Biochemist: The target is a HicB-like antitoxin domain protein from the Terrabacteria group: MMKWRVVLEADAETGDWSVWCPELPGCVSAGETEEEALENIREAIALYLEPDPIELKSGAILREVSVG
The starting binder is an antibody Fv: VH: EVQLVQSGAEVKKPGESLRISCKGSGYSFSAFPFEWVRQMPGKGLEWMGDIYPIDGFITYSPSFQGHVTISADKSISTAYLQWSSLKASDTAMYYCARYFVFKDKPFGYWGQGTLVTVSS VL: DIVMTQTPLSLPVTPGEPASISCKSSQSLLSSRKSQRQLTWYLQKPGQSPQLLIYWVSNRASGVPDRFSGSGSGTDFTLKISRVEAEDVGVYYCQNRSIYSKTFGQGTKLEIK

This is the structural model for those sequences.
């Protein structure tokens, strides 16, 4: 499966974790433990990668291609 | 206790610059965005844009892009909204907000608002 | 940009009676799991900052009474209050929270008649 690099940062005061995916701007999550933060960012990445609705102008055509 | 505390009310003249601030405290999720919302006197809420302090990602509403600058200093949990040249039409209440959902629980917090008055 | 249209804009209600507010988006919010997470409701009581009421279309925020419920899909969303109380007075806003457009509806002012 595709792997995504994520960065975690613990808050020294509370011990809670922030996590983000550097290759996906604005894709962030958190957790009360490192494990929870990793689980949550996995879900955030999946949601981030879901396609947005596409509105087609008159005469435009939608096609799909596979990469890699 | 989670709080968003905004800088105090401002009275300015057209053409002057201004930066207002919003400081988050009482929670640790620094990854999530700060948002700015305008409310003109007697009017509804208008989303202006947001910033994710953790990675520096900024989005502006098209109505505000080029008219304001959003920034943040992650080290002090503070977001900023800035004008280089104020207009009378900038007179409004400005709210900061933070929103995210974590473990199916929402975290939706709003600052107390900063009233900006721009008049001759 | 996604336009959010609320109806009615003014809603006088007799205490104890139900209330219903419609919010319609100019573009569908339904084509993926994102759309189920892209609609929030807020209440701004007189003289106060807005407060989160409903998130993810239908989930109540912490401390929000069961008399509030949200529903909808696609372009059509509804907030219902099963029995209006005096503390419910204020302006209700829906908000689209799609990726680049986080627009608010115009607001619905709920008043006790």
């Amino acid at each position: 499966m595709m792997k995504w690099r994520v960065v975690l940062e613990a808050d020294a005061e509370t011990g809670d974790w922030s996590v983000w995916c550097p290759e996906l701007p604005g894709c962030v999550s958190a957790g009360e433990t490192e494990e929870e933060a990793l689980e949550n960012i996995r879900e955030a990445i999946a949601l981030y990668l879901e396609p947005d609705p596409i509105e087609l102008k008159s005469g435009a055509i939608l096609r799909e291609v596979s990469v890699g | 206790e989670v709080q968003l505390v905004q800088s105090g009310a401002e009275v300015k003249k057209p053409g002057e610059s201004l930066r207002i601030s919003c400081k988050g405290s009482g929670y640790s999720f620094s990854a999530f965005p700060f948002e700015w919302v305008r409310q003109m006197p007697g009017k509804g809420l208008e989303w202006m844009g947001d910033i994710y302090p953790i990675d520096g990602f900024i989005t502006y509403s098209p109505s505000f892009q080029g008219h304001v600058t959003i920034s943040a200093d992650k080290s002090i949990s503070t977001a900023y909204l800035q004008w280089s040249s104020l207009k009378a039409s900038d007179t409004a209440m400005y709210y900061c907000a933070r929103y995210f959902v974590f473990k199916d629980k929402p975290f939706g917090y709003w600052g107390q608002g900063t009233l900006v008055t721009v008049s001759s | 940009d996604i336009v959010m249209t609320q109806t009615p804009l003014s809603l006088p209600v007799t205490p104890g009676e139900p209330a219903s507010i419609s919010c319609k988006s100019s573009q569908s919010l339904l084509s993926s799991r994102k759309s189920q997470r892209q609609l929030t409701w807020y209440l701004q009581k007189p003289g106060q900052s807005p407060q989160l009421l409903i998130y993810w279309v239908s989930n109540r925020a912490s401390g929000v009474p069961d008399r509030f419920s949200g529903s909808g899909s696609g372009t059509d969303f509804t907030l219902k209050i099963s029995r209006v109380e005096a503390e419910d007075v204020g302006v209700y806003y829906c908000q689209n929270r799609s990726i680049y457009s986080k627009t608010f509806g115009q607001g619905t002012k709920l008043e006790i008649k």
How does it sit?

Structural biologist: Every structure and outcome here is computed rather than measured. Numbering is sequential along each chain, and binder residues carry VH or VL. The VH loops cover the target's strands around Trp20 and Val28 and its Pro25–Gly26 loop. VL CDR1 brings basic side chains to target Leu47 through Asp52. This design is our first reference.

Biochemist: What happens with VH Tyr52 to Glu?

Structural biologist: The tyrosine rests on target Gly26 and Val28. The variant scores below the reference and has no reliable pose. A charge probably suits that nonpolar patch less than a ring does.

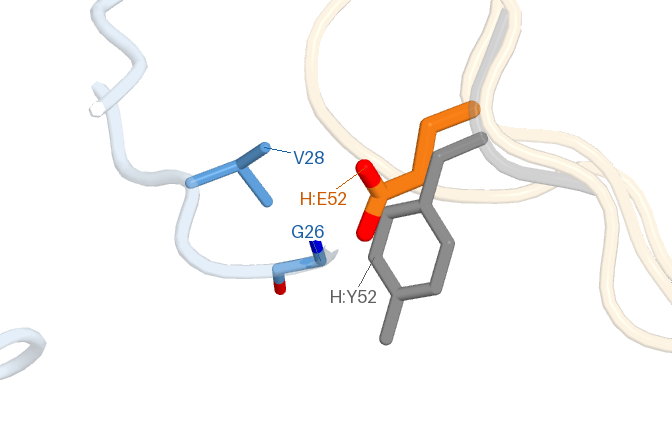
VH Tyr52 to Glu by target Gly26 and Val28, with old side chains gray, new ones orange and the target blue. The close-ups each come from a single predicted structure, whose polar contacts are dashed; the text goes by what most predictions agree on, which may be fewer bonds.

Biochemist: And VH Ser28 to Tyr, Phe32 to Leu and Asp55 to Ser together?

Structural biologist: VH Ser28 grazes target Asp11 and Thr14, VH Phe32 covers Val28 through Ala30, and VH Asp55 hydrogen-bonds to the Gly26 backbone. The set is predicted to be tolerated, without gain, so the reference stays. The leucine loses steady contact, while the tyrosine meets target Asp16 and the serine Trp20. Gains may offset losses.

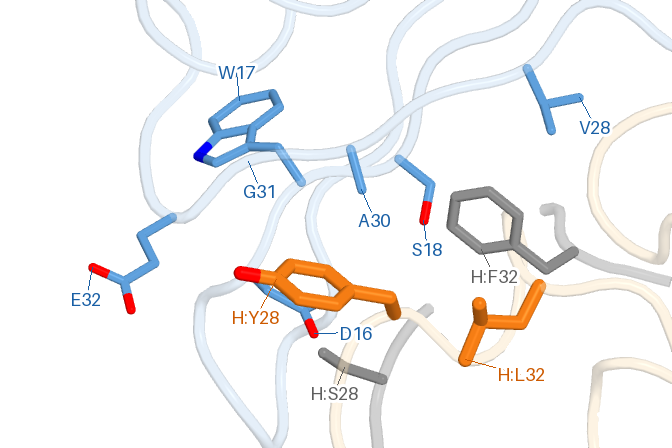
VH Ser28 to Tyr and Phe32 to Leu near target Asp16, Val28 and Ala30.

Biochemist: How about VH Phe102 to Arg with VL Lys34 to Tyr?

Structural biologist: The phenylalanine lies along target Ala30 through Glu32. The lysine touches target Leu47, hydrogen-bonds to the Tyr48 and Glu50 backbones, and pairs with Asp52. This pair is predicted to be damaging. No dependable pose emerges, and either mutation could be responsible.

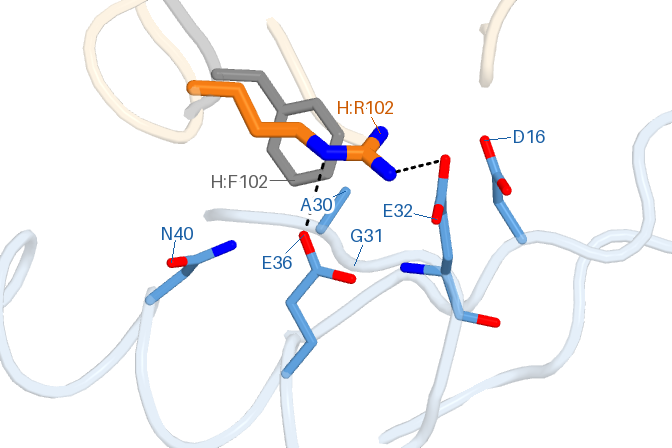
VH Phe102 to Arg near target Ala30, Gly31 and Glu32.

Biochemist: What about VH Ala31 to Leu with VH Phe102 to Tyr?

Structural biologist: The alanine touches target Ser18 and Val28, and the phenylalanine sits as before. The variant scores level with the reference, which stays. The leucine extends to target Ser29 and Ala30, and the tyrosine hydrogen-bonds to Asp16. But VH Phe29 and Phe32 give up some packing, so contact seems merely redistributed.

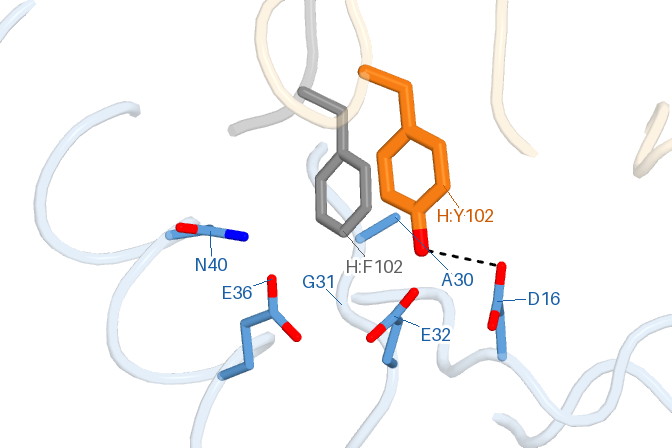
VH Phe102 to Tyr near target Asp16, Ala30 and Gly31.

Biochemist: Suppose we combine VH Ala31 to Trp, VH Phe102 to Ala and VL Lys34 to Tyr?

Structural biologist: The VH pair touch the target's strands, and the lysine reaches its Asp52. The result falls far below the reference, with no trustworthy pose. Crowding, lost packing and lost charge are all plausible causes.

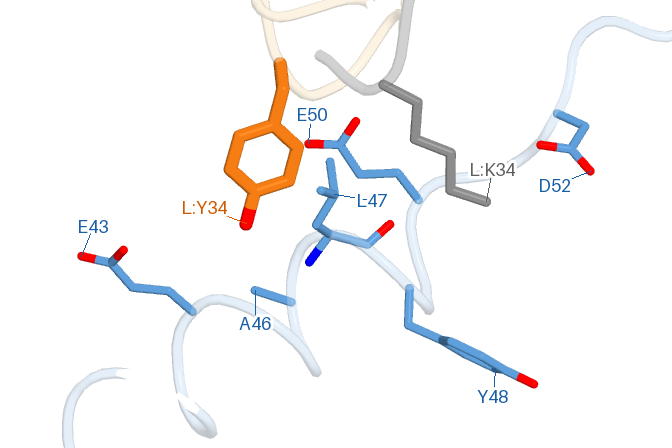
VL Lys34 to Tyr, laid onto the earlier design's pose, near target Tyr48, Glu50 and Asp52.

Biochemist: And VL Gln27 to Arg with VL Ser31 to Pro?

Structural biologist: They only brush target Glu55 and Pro53, respectively. Both together are predicted to be tolerated, leaving the reference unchanged. The arginine leans on target Glu55 without a salt bridge, and the proline has no lasting contact. These peripheral touches seem to matter little.

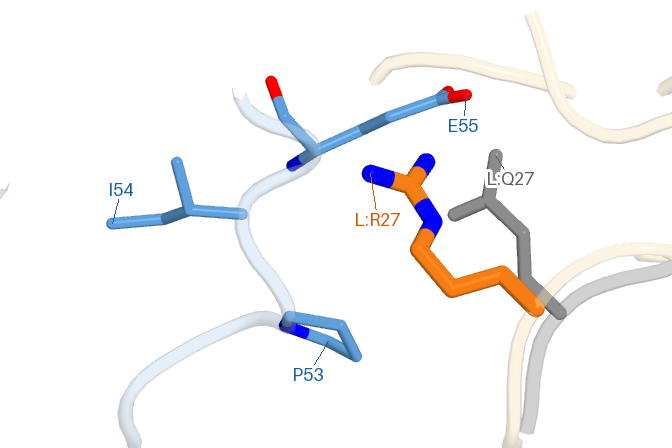
VL Gln27 to Arg beside target Pro53 and Glu55.

Biochemist: What does VH Asp55 to Glu do?

Structural biologist: The aspartate hydrogen-bonds to the target's Gly26 backbone. This variant scores above the reference and replaces it. Glutamate keeps that bond and also lies against target Trp20. Its extra methylene probably lets it do both.

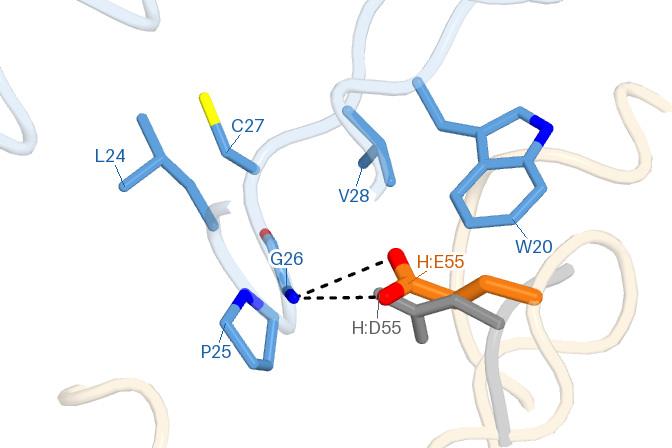
VH Asp55 to Glu by target Trp20 and Gly26.

Biochemist: From there, VH Ser30 to Lys, VH Ala31 to Pro and VL Leu29 to Phe?

Structural biologist: Both VH residues hydrogen-bond through their backbones to target Ser18, and the alanine packs against Ser18 and Val28. The leucine skims target Asp52 and Pro53. The combination is predicted to be advantageous and becomes the reference. The lysine forms a salt bridge with target Asp11, the proline retains the packing, and the phenylalanine still only skims. VH Glu55 also gains target Pro25, and VL Leu30 gains Pro51. Charge pairing and a stiffer loop might help, but no mutation is isolated.

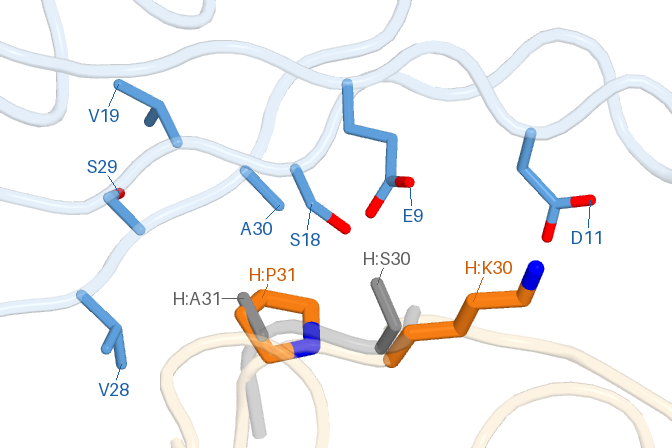
VH Ala31 to Pro and Ser30 to Lys near target Asp11, Ser18 and Val28.

Biochemist: How do VH Phe32 to Glu, VH Phe100 to Leu and VL Gln38 to Arg fare?

Structural biologist: Only VH Phe32 has steady contact, on target Val28 through Ala30. The variant comes in below the reference. Although the arginine pairs with target Asp52, the glutamate holds nothing, the leucine stays uninvolved, and VH Phe102 leaves target Ala30 and Gly31. Lost strand packing may outweigh the new bridge.

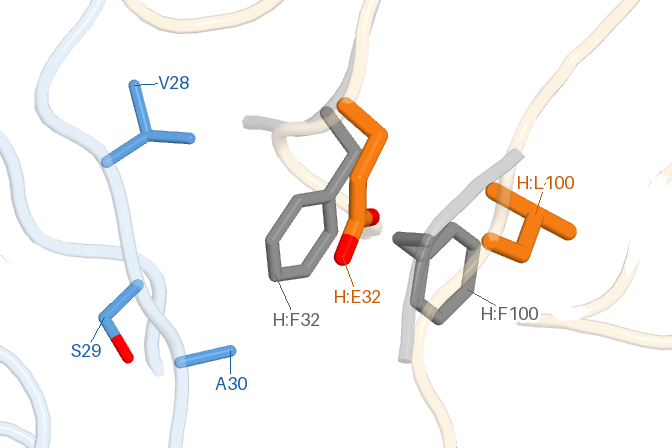
VH Phe32 to Glu and Phe100 to Leu with target Val28, Ser29 and Ala30.

Biochemist: And VL Lys34 to Phe alone?

Structural biologist: The lysine bonds to the target's Tyr48 and Glu50 backbones and to Asp52. Replacing it is predicted to be severely damaging. Phenylalanine keeps only the packing on target Leu47. A ring cannot serve carbonyls and a carboxylate as an ammonium group does, which may also bear on both tyrosine variants here.

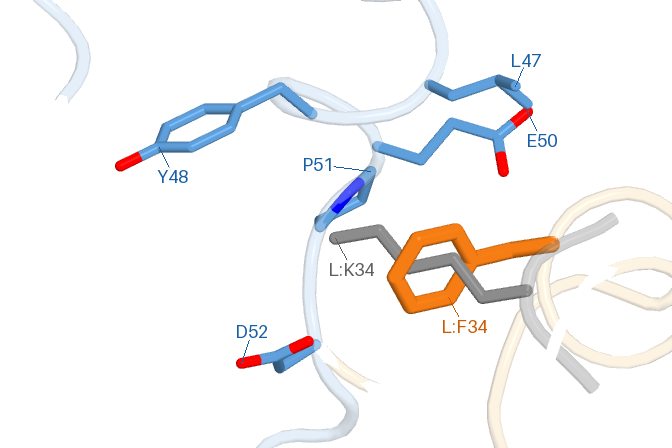
VL Lys34 to Phe near target Leu47, Tyr48, Glu50 and Asp52.

Biochemist: What about VL Ser35 to Gly with VL Gln38 to Arg?

Structural biologist: Neither original residue touches the target steadily. The pair scores above the reference and is carried forward. The glycine makes no contact, and the arginine just grazes target Pro53. Elsewhere, VL Lys34 adds a backbone hydrogen bond to target Glu50 and VL Ile99 reaches Gly26, while VL Ser31 releases Glu50. The loop may settle differently, though direct contacts don't explain the gain.

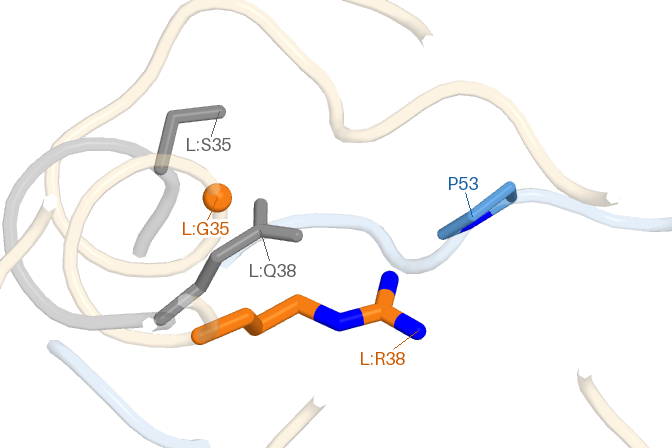
VL Gln38 to Arg and Ser35 to Gly with target Pro53.

Biochemist: And VH Phe32 to Met?

Structural biologist: The ring now covers target Val28 and Ser29. This variant scores far below the reference. Methionine touches the same residues, but VH Lys74 loses its bridge to target Glu9, and VH Asp104 approaches the like-charged target Glu43. The pose may shift. Since leucine was tolerated in an earlier combination, I can't say a ring is always required.

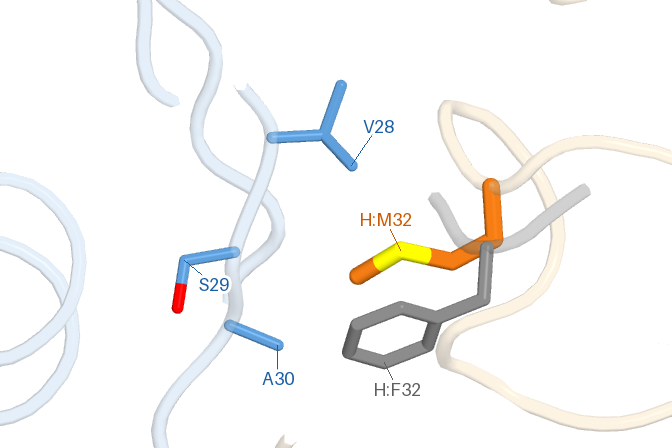
VH Phe32 to Met against target Val28 and Ser29.

Biochemist: Now VL Gln27 to Tyr, Arg33 to Glu and Lys34 to Leu?

Structural biologist: The glutamine rests on target Pro53, the arginine touches Leu47 and pairs with Glu50, and the lysine bonds as before. Together these are predicted to be heavily damaging. The tyrosine stays on target Pro53, the glutamate disengages, and the leucine offers only packing, on Ala46, Leu47 and Glu50. Losing positive charge beside an acidic loop is the likely cause.

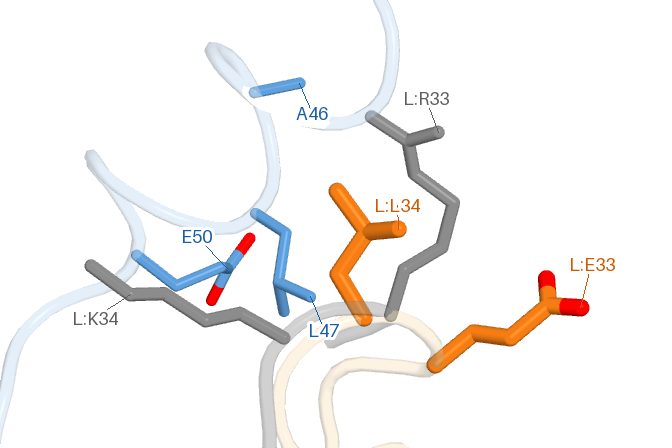
VL Lys34 to Leu and Arg33 to Glu, with the old binder laid onto the new pose, near target Ala46, Leu47 and Glu50.

Biochemist: What of VL Ser32 to Ala?

Structural biologist: The serine hydrogen-bonds to target Glu50. The mutation scores below the reference. Alanine makes no steady contact, and VL Leu30 loses target Pro51. VL Ser31 takes up a bond to target Glu50, but apparently cannot make up for the missing hydroxyl.

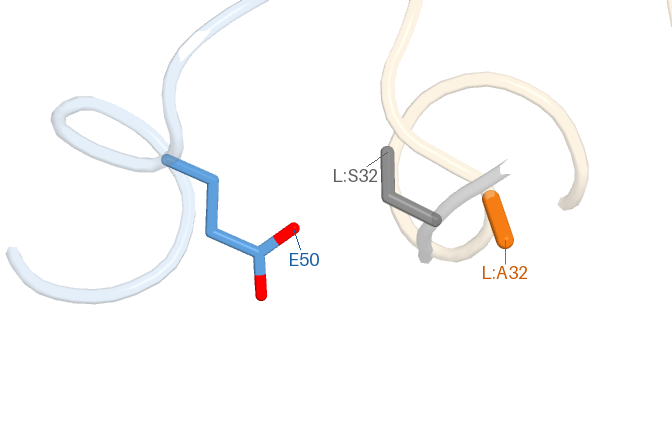
VL Ser32 to Ala beside target Glu50.

Biochemist: And VL Tyr100 to Asn?

Structural biologist: The tyrosine scarcely reaches target Pro25. The swap is predicted to be tolerated, and the reference stands. Asparagine has no steady contact, but there was probably little to lose.

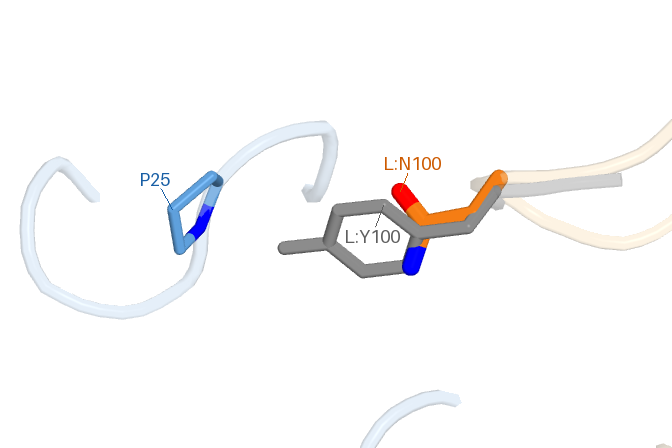
VL Tyr100 to Asn near target Pro25.

Biochemist: How about VH Tyr27 to Phe with VH Glu55 to Tyr?

Structural biologist: VH Tyr27 has no stable contact, while the glutamate touches target Trp20 and Pro25 and bonds to the Gly26 backbone. The variant lands below the reference. The phenylalanine gains target Asp16, and the new tyrosine keeps Trp20 and Gly26 but loses Pro25. The ring may fit less well, though either mutation could be at fault.

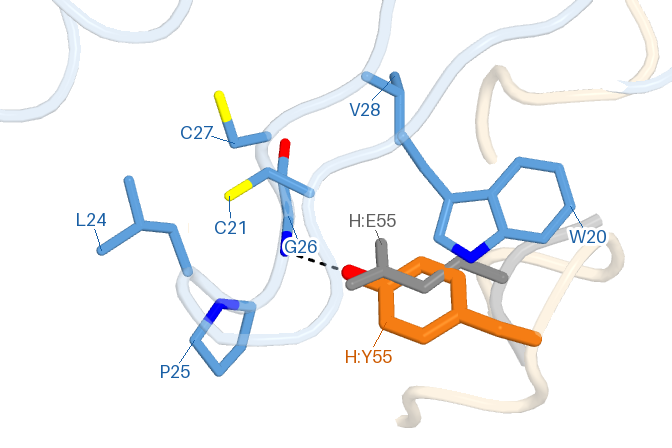
VH Glu55 to Tyr near target Trp20, Pro25 and Gly26.

Biochemist: Which design comes out best overall?

Structural biologist: The one carrying VH Ser30 to Lys, Ala31 to Pro and Asp55 to Glu, plus VL Leu29 to Phe, Ser35 to Gly and Gln38 to Arg. It scores far above the start, with a confidently predicted interface.
Its sequence is: VH: EVQLVQSGAEVKKPGESLRISCKGSGYSFKPFPFEWVRQMPGKGLEWMGDIYPIEGFITYSPSFQGHVTISADKSISTAYLQWSSLKASDTAMYYCARYFVFKDKPFGYWGQGTLVTVSS VL: DIVMTQTPLSLPVTPGEPASISCKSSQSFLSSRKGQRRLTWYLQKPGQSPQLLIYWVSNRASGVPDRFSGSGSGTDFTLKISRVEAEDVGVYYCQNRSIYSKTFGQGTKLEIK

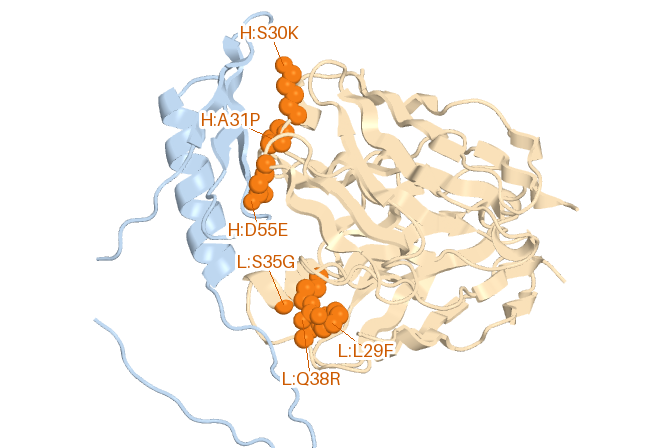
The final complex, with the target pale blue, the binder pale orange and side chains that differ from the start as orange spheres.

Biochemist: So what does this target want from a binder?

Structural biologist: At its acidic loop, the predictions favor positive charge and hydrogen-bond donors: VL Lys34 for target Asp52 and nearby backbone, and VL Ser32 and Arg33 for target Glu50. Around target Val28, they favor aromatic packing from VH Phe32 and Tyr52, with VH Glu55 spanning target Trp20 and Gly26. VH Lys30, Lys74 and Lys103 meet target Asp11, Glu9 and Glu36, though none is tested alone. The models argue against acids facing target Val28, methionine at VH 32, and nonpolar replacements for VL Ser32 or Lys34.